Interviewer: The binder covers a largely helical patch of replication protein RepA from Corynebacterium, together with a neighbouring loop and the edge of a strand. It is a nanobody, numbered sequentially along its chain.

The target sequence is: MRELNKPRSMDIYIWLTVKQYWLAKNNREAYTFTWDMIAANFATSEITSTTQMRDFRRRTKEAIEEVSKVWPNSGIEANTDGVTVTRTAPSVHQKPPRPELD

The starting design is: QVQLQESGGGLVQAGGSLRLSCAASGRTISDYNMGWFRQAPGKEREFVAAVLAHTGIRYNADSVKGRFTISRDNAKNTVSLQMNSLKPEDTAVYYCAATRSFGNIENNPDYWGQGTQVTVSS

How do they meet?

Designer: Every structure and outcome here is a prediction, with no affinity measurement behind it. The nanobody's CDR2 lies against the target's helix at Asp36 to Ala40 and its stretch from Ile47 to Met53. Framework residues Phe47, Asn60 and Asp62 meet target Thr48, Thr50 and Thr51, while CDR3 reaches target Thr34 and Arg57.

Interviewer: With the starting design as parent, does H54K favour binding or disfavour it?

Designer: It strongly disfavours predicted binding. In CDR2, His54 packs against target Asp36 and Met37, and its backbone hydrogen-bonds to Asp36. With lysine, no reliable pose emerges. A long, charged chain may suit the methionine surface poorly, despite the nearby acid.

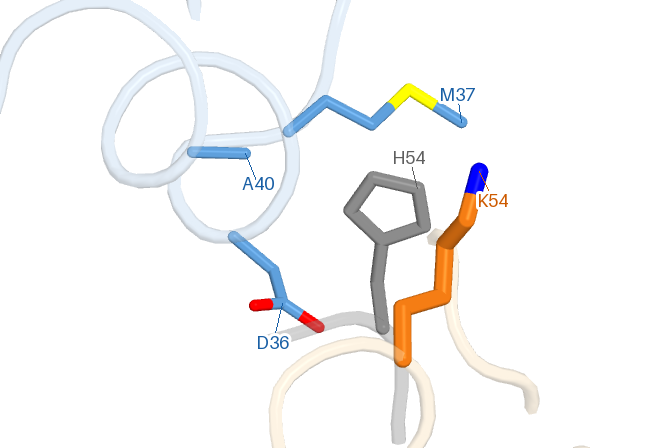
H54K is overlaid on the parent's pose near Asp36, Met37 and Ala40, with the old side chain gray, the new one orange and target residues blue. In every panel, a dashed line is a polar contact in that particular model; the discussion ignores those that don't recur across predictions.

Interviewer: Does the L52R variant bind less well than the parent?

Designer: Yes, far less well in the prediction. Leu52 of CDR2 rests on target Asp36. Arginine could in principle pair with that acid, but the binder finds no dependable placement, perhaps because the space fits leucine's shape.

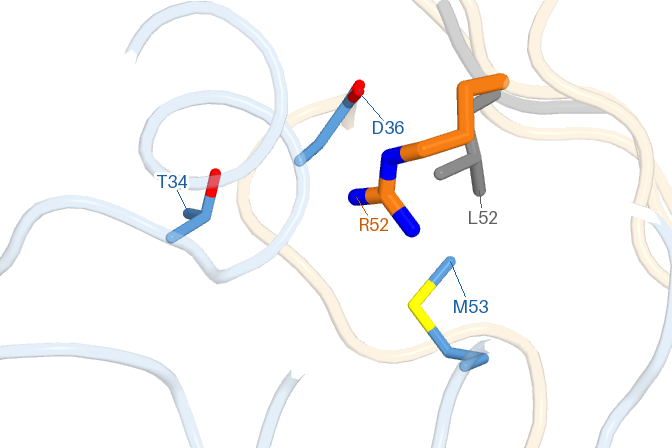
L52R is overlaid on the parent's pose beside target Thr34, Asp36 and Met53.

Interviewer: Consider T55V. Does it raise, lower or preserve binding?

Designer: It lowers predicted binding sharply. Thr55 in CDR2 hydrogen-bonds to target Asp36 through backbone and side chain, and packs against Asp36, Ala39 and Ala40. Valine, similar in shape but without a hydroxyl, keeps only Ala40. Binder His54 also loses Asp36, though Ile57 picks up target Ala39. The hydroxyl probably helps seat the loop.

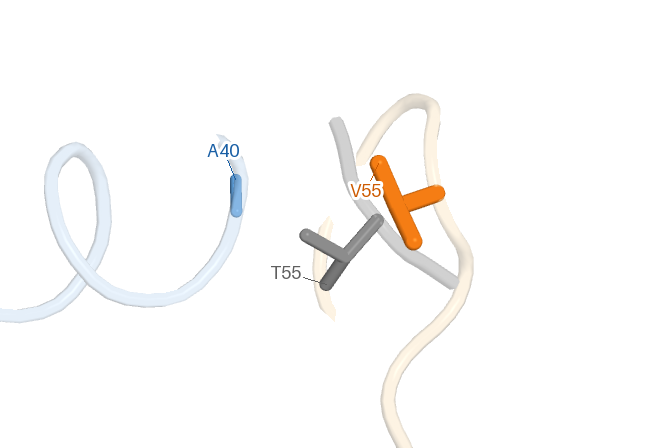
T55V is shown by target Ala40, with the old binder overlaid on the new pose.

Interviewer: Where does L52G+G103R stand relative to the parent?

Designer: Far behind, as computed. Leu52 loses the side chain that lies on target Asp36, while CDR3's Gly103, which has no steady contact, becomes large and charged. The pose is uncertain, and this variant cannot separate the two effects.

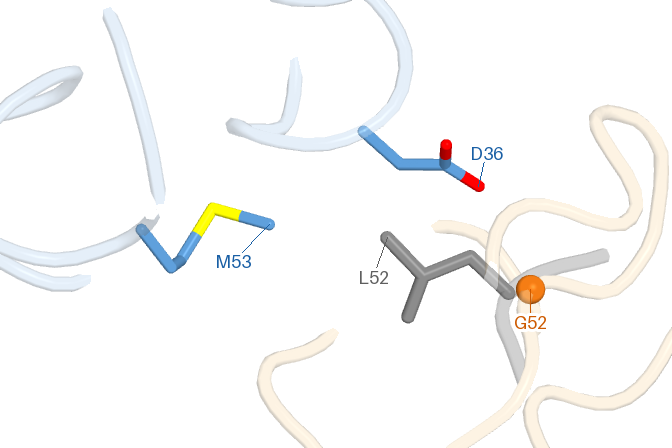
L52G is overlaid on the parent's pose near target Asp36 and Met53.

Interviewer: Is I57W favourable or unfavourable?

Designer: Very unfavourable for predicted binding. Ile57 of CDR2 makes a hydrophobic contact with Ile47 in the target's loop. Tryptophan is also hydrophobic, but yields no convincing pose, so its rings may be too bulky.

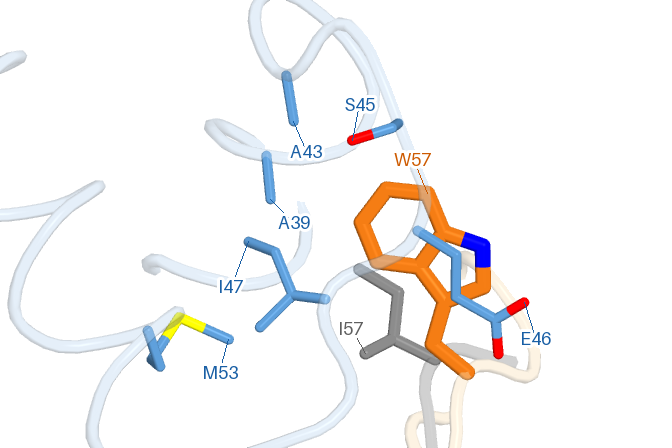
I57W is shown among target residues including Ala39, Ile47 and Met53.

Interviewer: Does E106M bind less well than the parent?

Designer: Yes, it is expected to bind much less well. Glu106 in CDR3 forms a salt bridge with target Arg57. Neutral methionine cannot, and the placement becomes unreliable, which suggests the charge pair helps hold the binder.

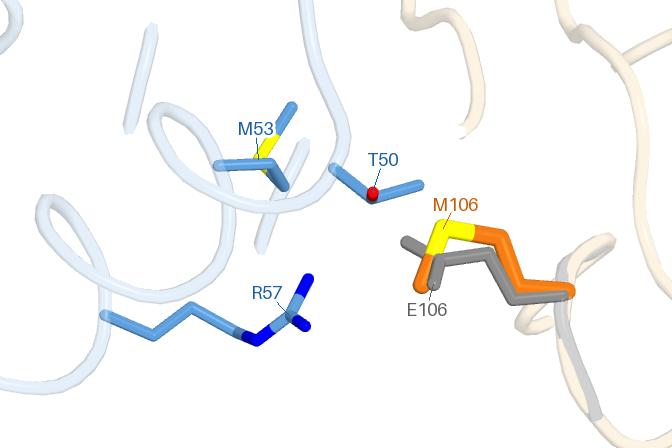
E106M is overlaid on the parent's pose near target Thr50, Met53 and Arg57.

Interviewer: Consider H54I+F102G. What happens to binding?

Designer: Predicted binding rises, and this variant becomes the parent. Ile54 keeps histidine's backbone bond to target Asp36 and its packing on Asp36 and Met37. In CDR3, Phe102 lies against target Thr34, which glycine only grazes. Isoleucine may suit the methionine, or losing the ring may ease the fit, but the contacts don't explain the gain or assign credit.

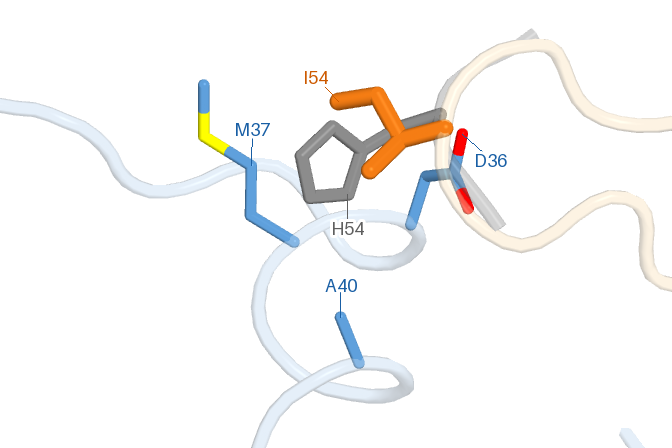
H54I is shown beside target Asp36, Met37 and Ala40.

Interviewer: Where does L52F+Y59H stand against this parent?

Designer: Well behind in the prediction, by a large margin. Leu52, on target Asp36, becomes a bulkier ring. Tyr59 of CDR2, which spreads across the target's loop to Thr50 and Met53, becomes a smaller, more polar one. No trustworthy pose results, and either mutation could be responsible.

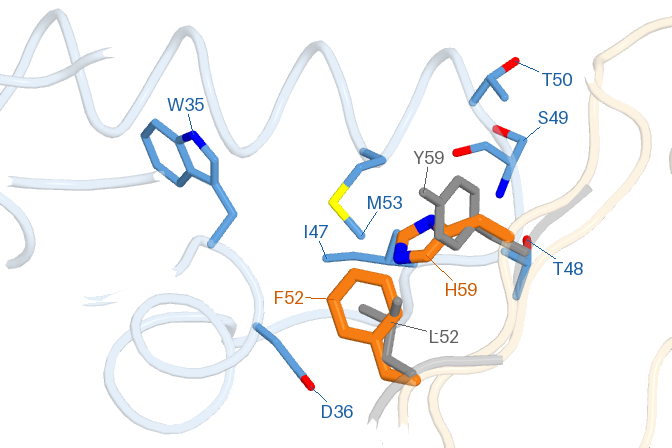
L52F+Y59H is overlaid on the parent's pose near target Asp36, Ile47 to Thr50, and Met53.

Interviewer: Does T55S favour binding or disfavour it?

Designer: It favours predicted binding, so it is carried into the parent. Serine keeps the backbone and side-chain hydrogen bonds to target Asp36 and still touches Ala40, giving up threonine's packing on Asp36 and Ala39. Set beside valine, this suggests that the hydroxyl matters, and that dropping the methyl may let it sit more comfortably.

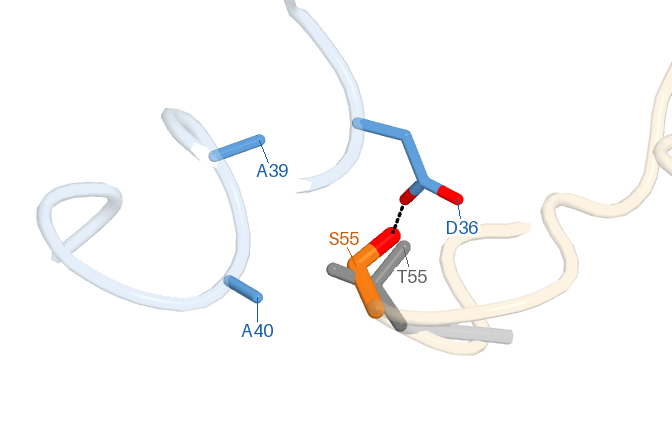
T55S is shown with target Asp36, Ala39 and Ala40.

Interviewer: Does S101G bind less well than the parent?

Designer: No, about as well, as modelled, and the parent stays. Ser101 of CDR3 only brushes target Thr34 and Asp36, and glycine still brushes Thr34. There seems little to lose here.

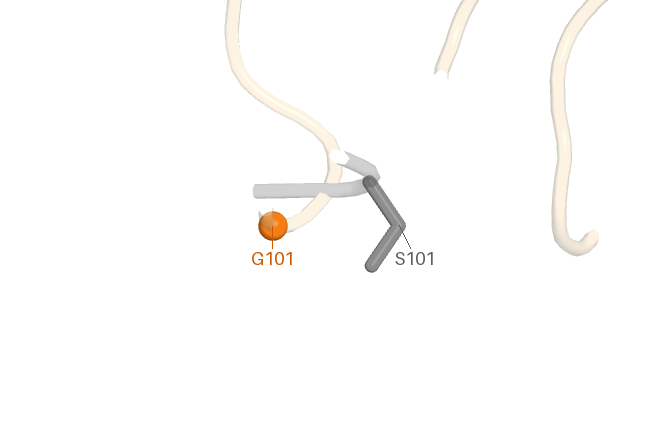
S101G is shown with no target residue close enough to be drawn.

Interviewer: Does E106K raise, lower or preserve binding?

Designer: It greatly lowers predicted binding. Lysine puts a positive charge where glutamate pairs with target Arg57, and no credible pose remains. Repulsion may contribute, but the methionine variant suggests that losing the salt bridge is enough.

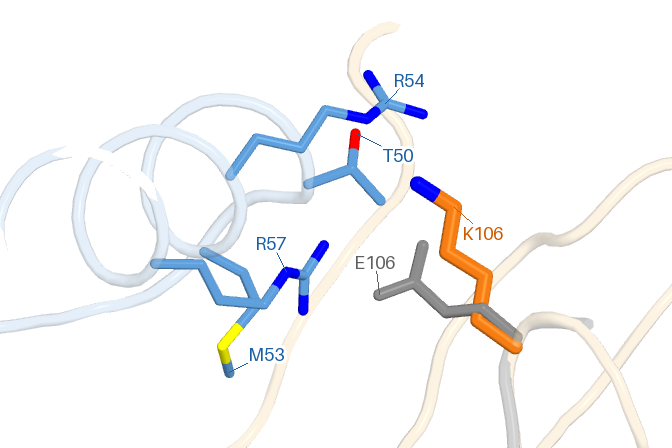
E106K is overlaid on the parent's pose near target Thr50, Met53, Arg54 and Arg57.

Interviewer: How does Y59L compare with the parent?

Designer: It is predicted to fall far behind. Tyr59 covers target Ile47, Thr48, Ser49, Thr50 and Met53, whereas leucine reaches only Ser49. Binder Glu106 gains contact with Thr50, evidently without compensating. Hydrophobicity alone seems unable to replace the broad ring.

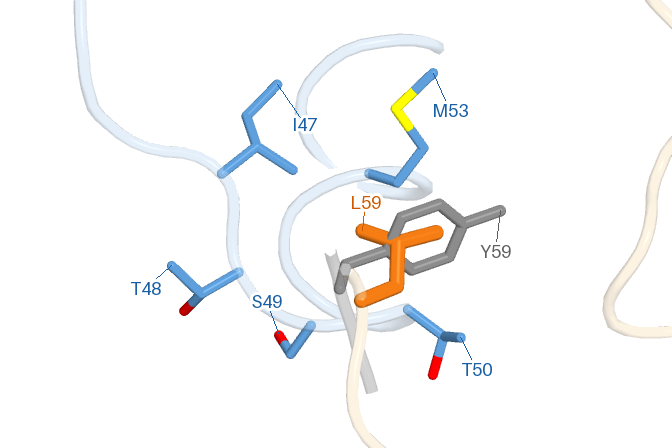
Y59L is shown against target Ile47 to Thr50 and Met53.

Interviewer: Does I57E help binding or hinder it?

Designer: It severely hinders predicted binding. In this parent, Ile57 nestles against target Ile47 and Met53. Glutamate would bring charge to that greasy patch, and the pose becomes uncertain. Together with tryptophan, this points to a need for a modestly sized hydrophobic residue.

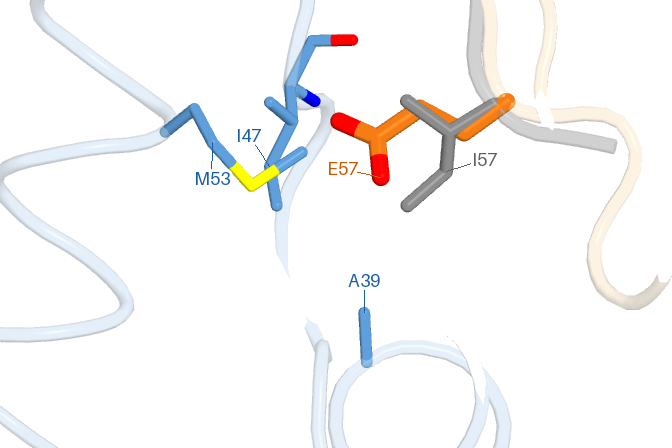
I57E is overlaid on the parent's pose near target Ala39, Ile47 and Met53.

Interviewer: Does N33S+I54H bind less well?

Designer: No, predicted binding is about equal, and the parent is kept. Position 33 in CDR1 only skims target Asp36 with either side chain. The restored His54 makes the same contacts with Asp36 and Met37 as isoleucine. That hints that F102G mattered in the earlier gain, though the accompanying mutations leave it unproven.

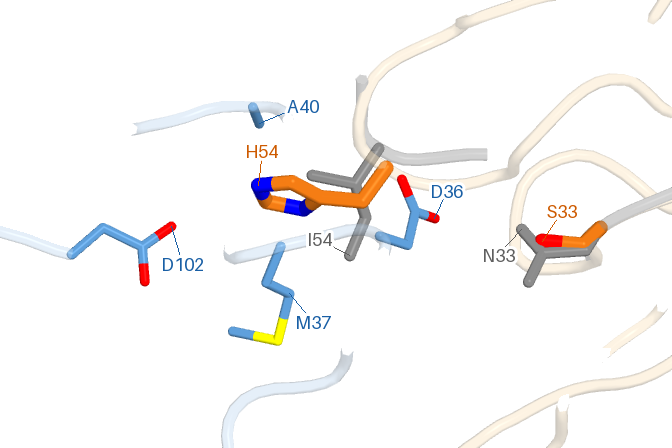
N33S+I54H is shown with target Asp36, Met37, Ala40 and Asp102.

Interviewer: Consider Y59D. What does it do to binding?

Designer: It lowers predicted binding drastically. Tyrosine's coverage of the target's loop and Met53 disappears, and the binder adopts a different pose, with Asp59 touching and hydrogen-bonding to target Thr80. A short, charged side chain probably cannot hold the original surface.

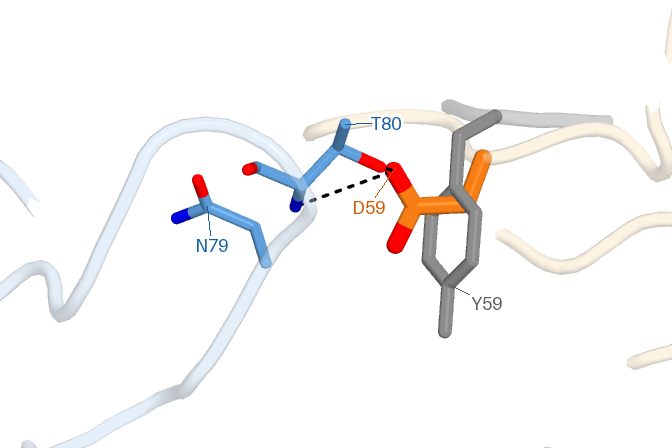
Y59D is shown by target Asn79 and Thr80, with the old binder overlaid on the new pose.

Interviewer: Where does Y59H alone stand?

Designer: Far behind the parent, as computed. Histidine keeps a ring but gives no reliable pose, presumably lacking tyrosine's reach from target Ile47 to Met53. This mutation could by itself account for the L52F+Y59H result, leaving phenylalanine's effect unknown.

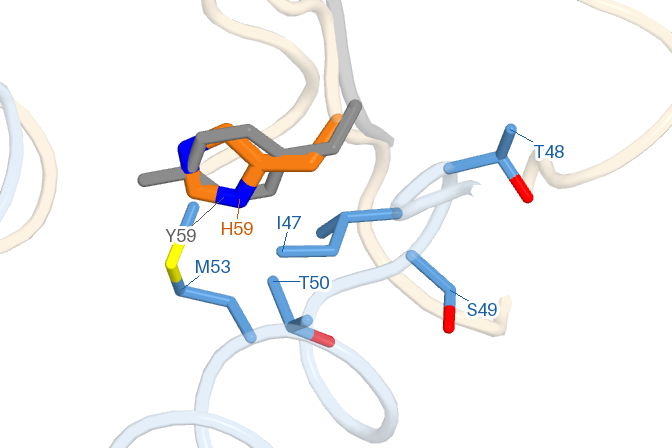
Y59H is overlaid on the parent's pose against target Ile47 to Thr50 and Met53.

Interviewer: Does S55N favour binding or disfavour it?

Designer: It heavily disfavours predicted binding. Asparagine trades serine's bonds to target Asp36 for one to the backbone of Ala40, and binder Ala53 and Ile54 lose their backbone bonds to Asp36 too. Binder Asn33, Ile54 and Asp62 gain contacts with Asp36, Ala40 and Thr50 respectively, but apparently cannot make up for that. Polarity alone seems insufficient without a short hydroxyl side chain.

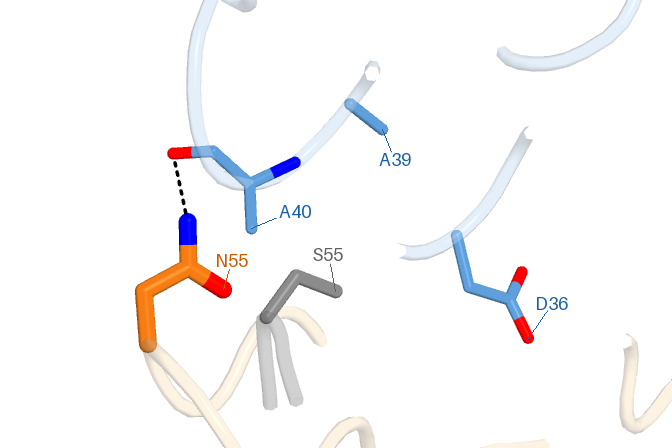
S55N is shown with target Asp36, Ala39 and Ala40.

Interviewer: Does L52G alone bind less well than the parent?

Designer: Yes, much less well in the prediction. Removing leucine's packing on target Asp36 leaves no dependable pose, even without G103R. Since arginine also fares badly, moderate nonpolar bulk seems to suit this position.

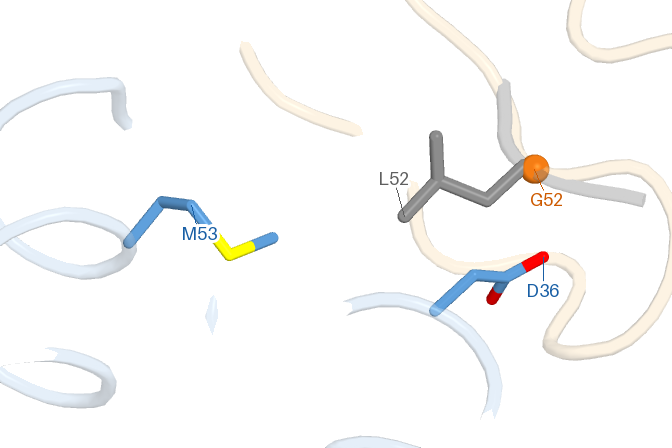
L52G is overlaid on the parent's pose beside target Asp36 and Met53.

Interviewer: Which design is best overall?

Designer: The one carrying H54I+T55S+F102G. It is predicted to bind far better than the start, with a confidently modelled interface.

Its sequence is: QVQLQESGGGLVQAGGSLRLSCAASGRTISDYNMGWFRQAPGKEREFVAAVLAISGIRYNADSVKGRFTISRDNAKNTVSLQMNSLKPEDTAVYYCAATRSGGNIENNPDYWGQGTQVTVSS

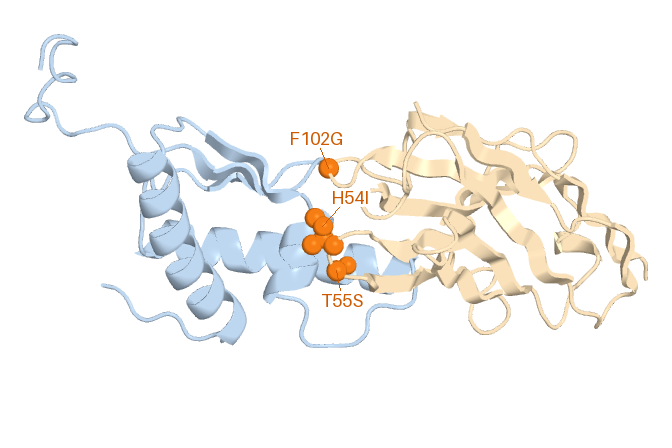
The final complex shows the target in pale blue, the binder in pale orange and the side chains that differ from the start as orange spheres.

Interviewer: What does this target want from a binder?

Designer: The predictions favour a CDR2 that cradles target Asp36, with backbone hydrogen bonds from binder positions 53 to 55, a small hydroxyl at 55, preferably serine, and leucine at 52. Isoleucine or histidine suits 54. They favour Ile57 against target Ile47 and Met53, Tyr59 spread across the loop, and Glu106 paired with target Arg57. Framework Phe47, Asn60 and Asp62 add contacts around target Thr48 to Thr51, though no variant tests them. Binder positions 33 and 101 appear tolerant, and 102 needs no ring.

The predictions argue against positive charge at 52, 54 or 106, losing the acid at 106 or the hydroxyl at 55, stripping 52 to glycine, adding bulk or charge at 57, and shrinking Tyr59.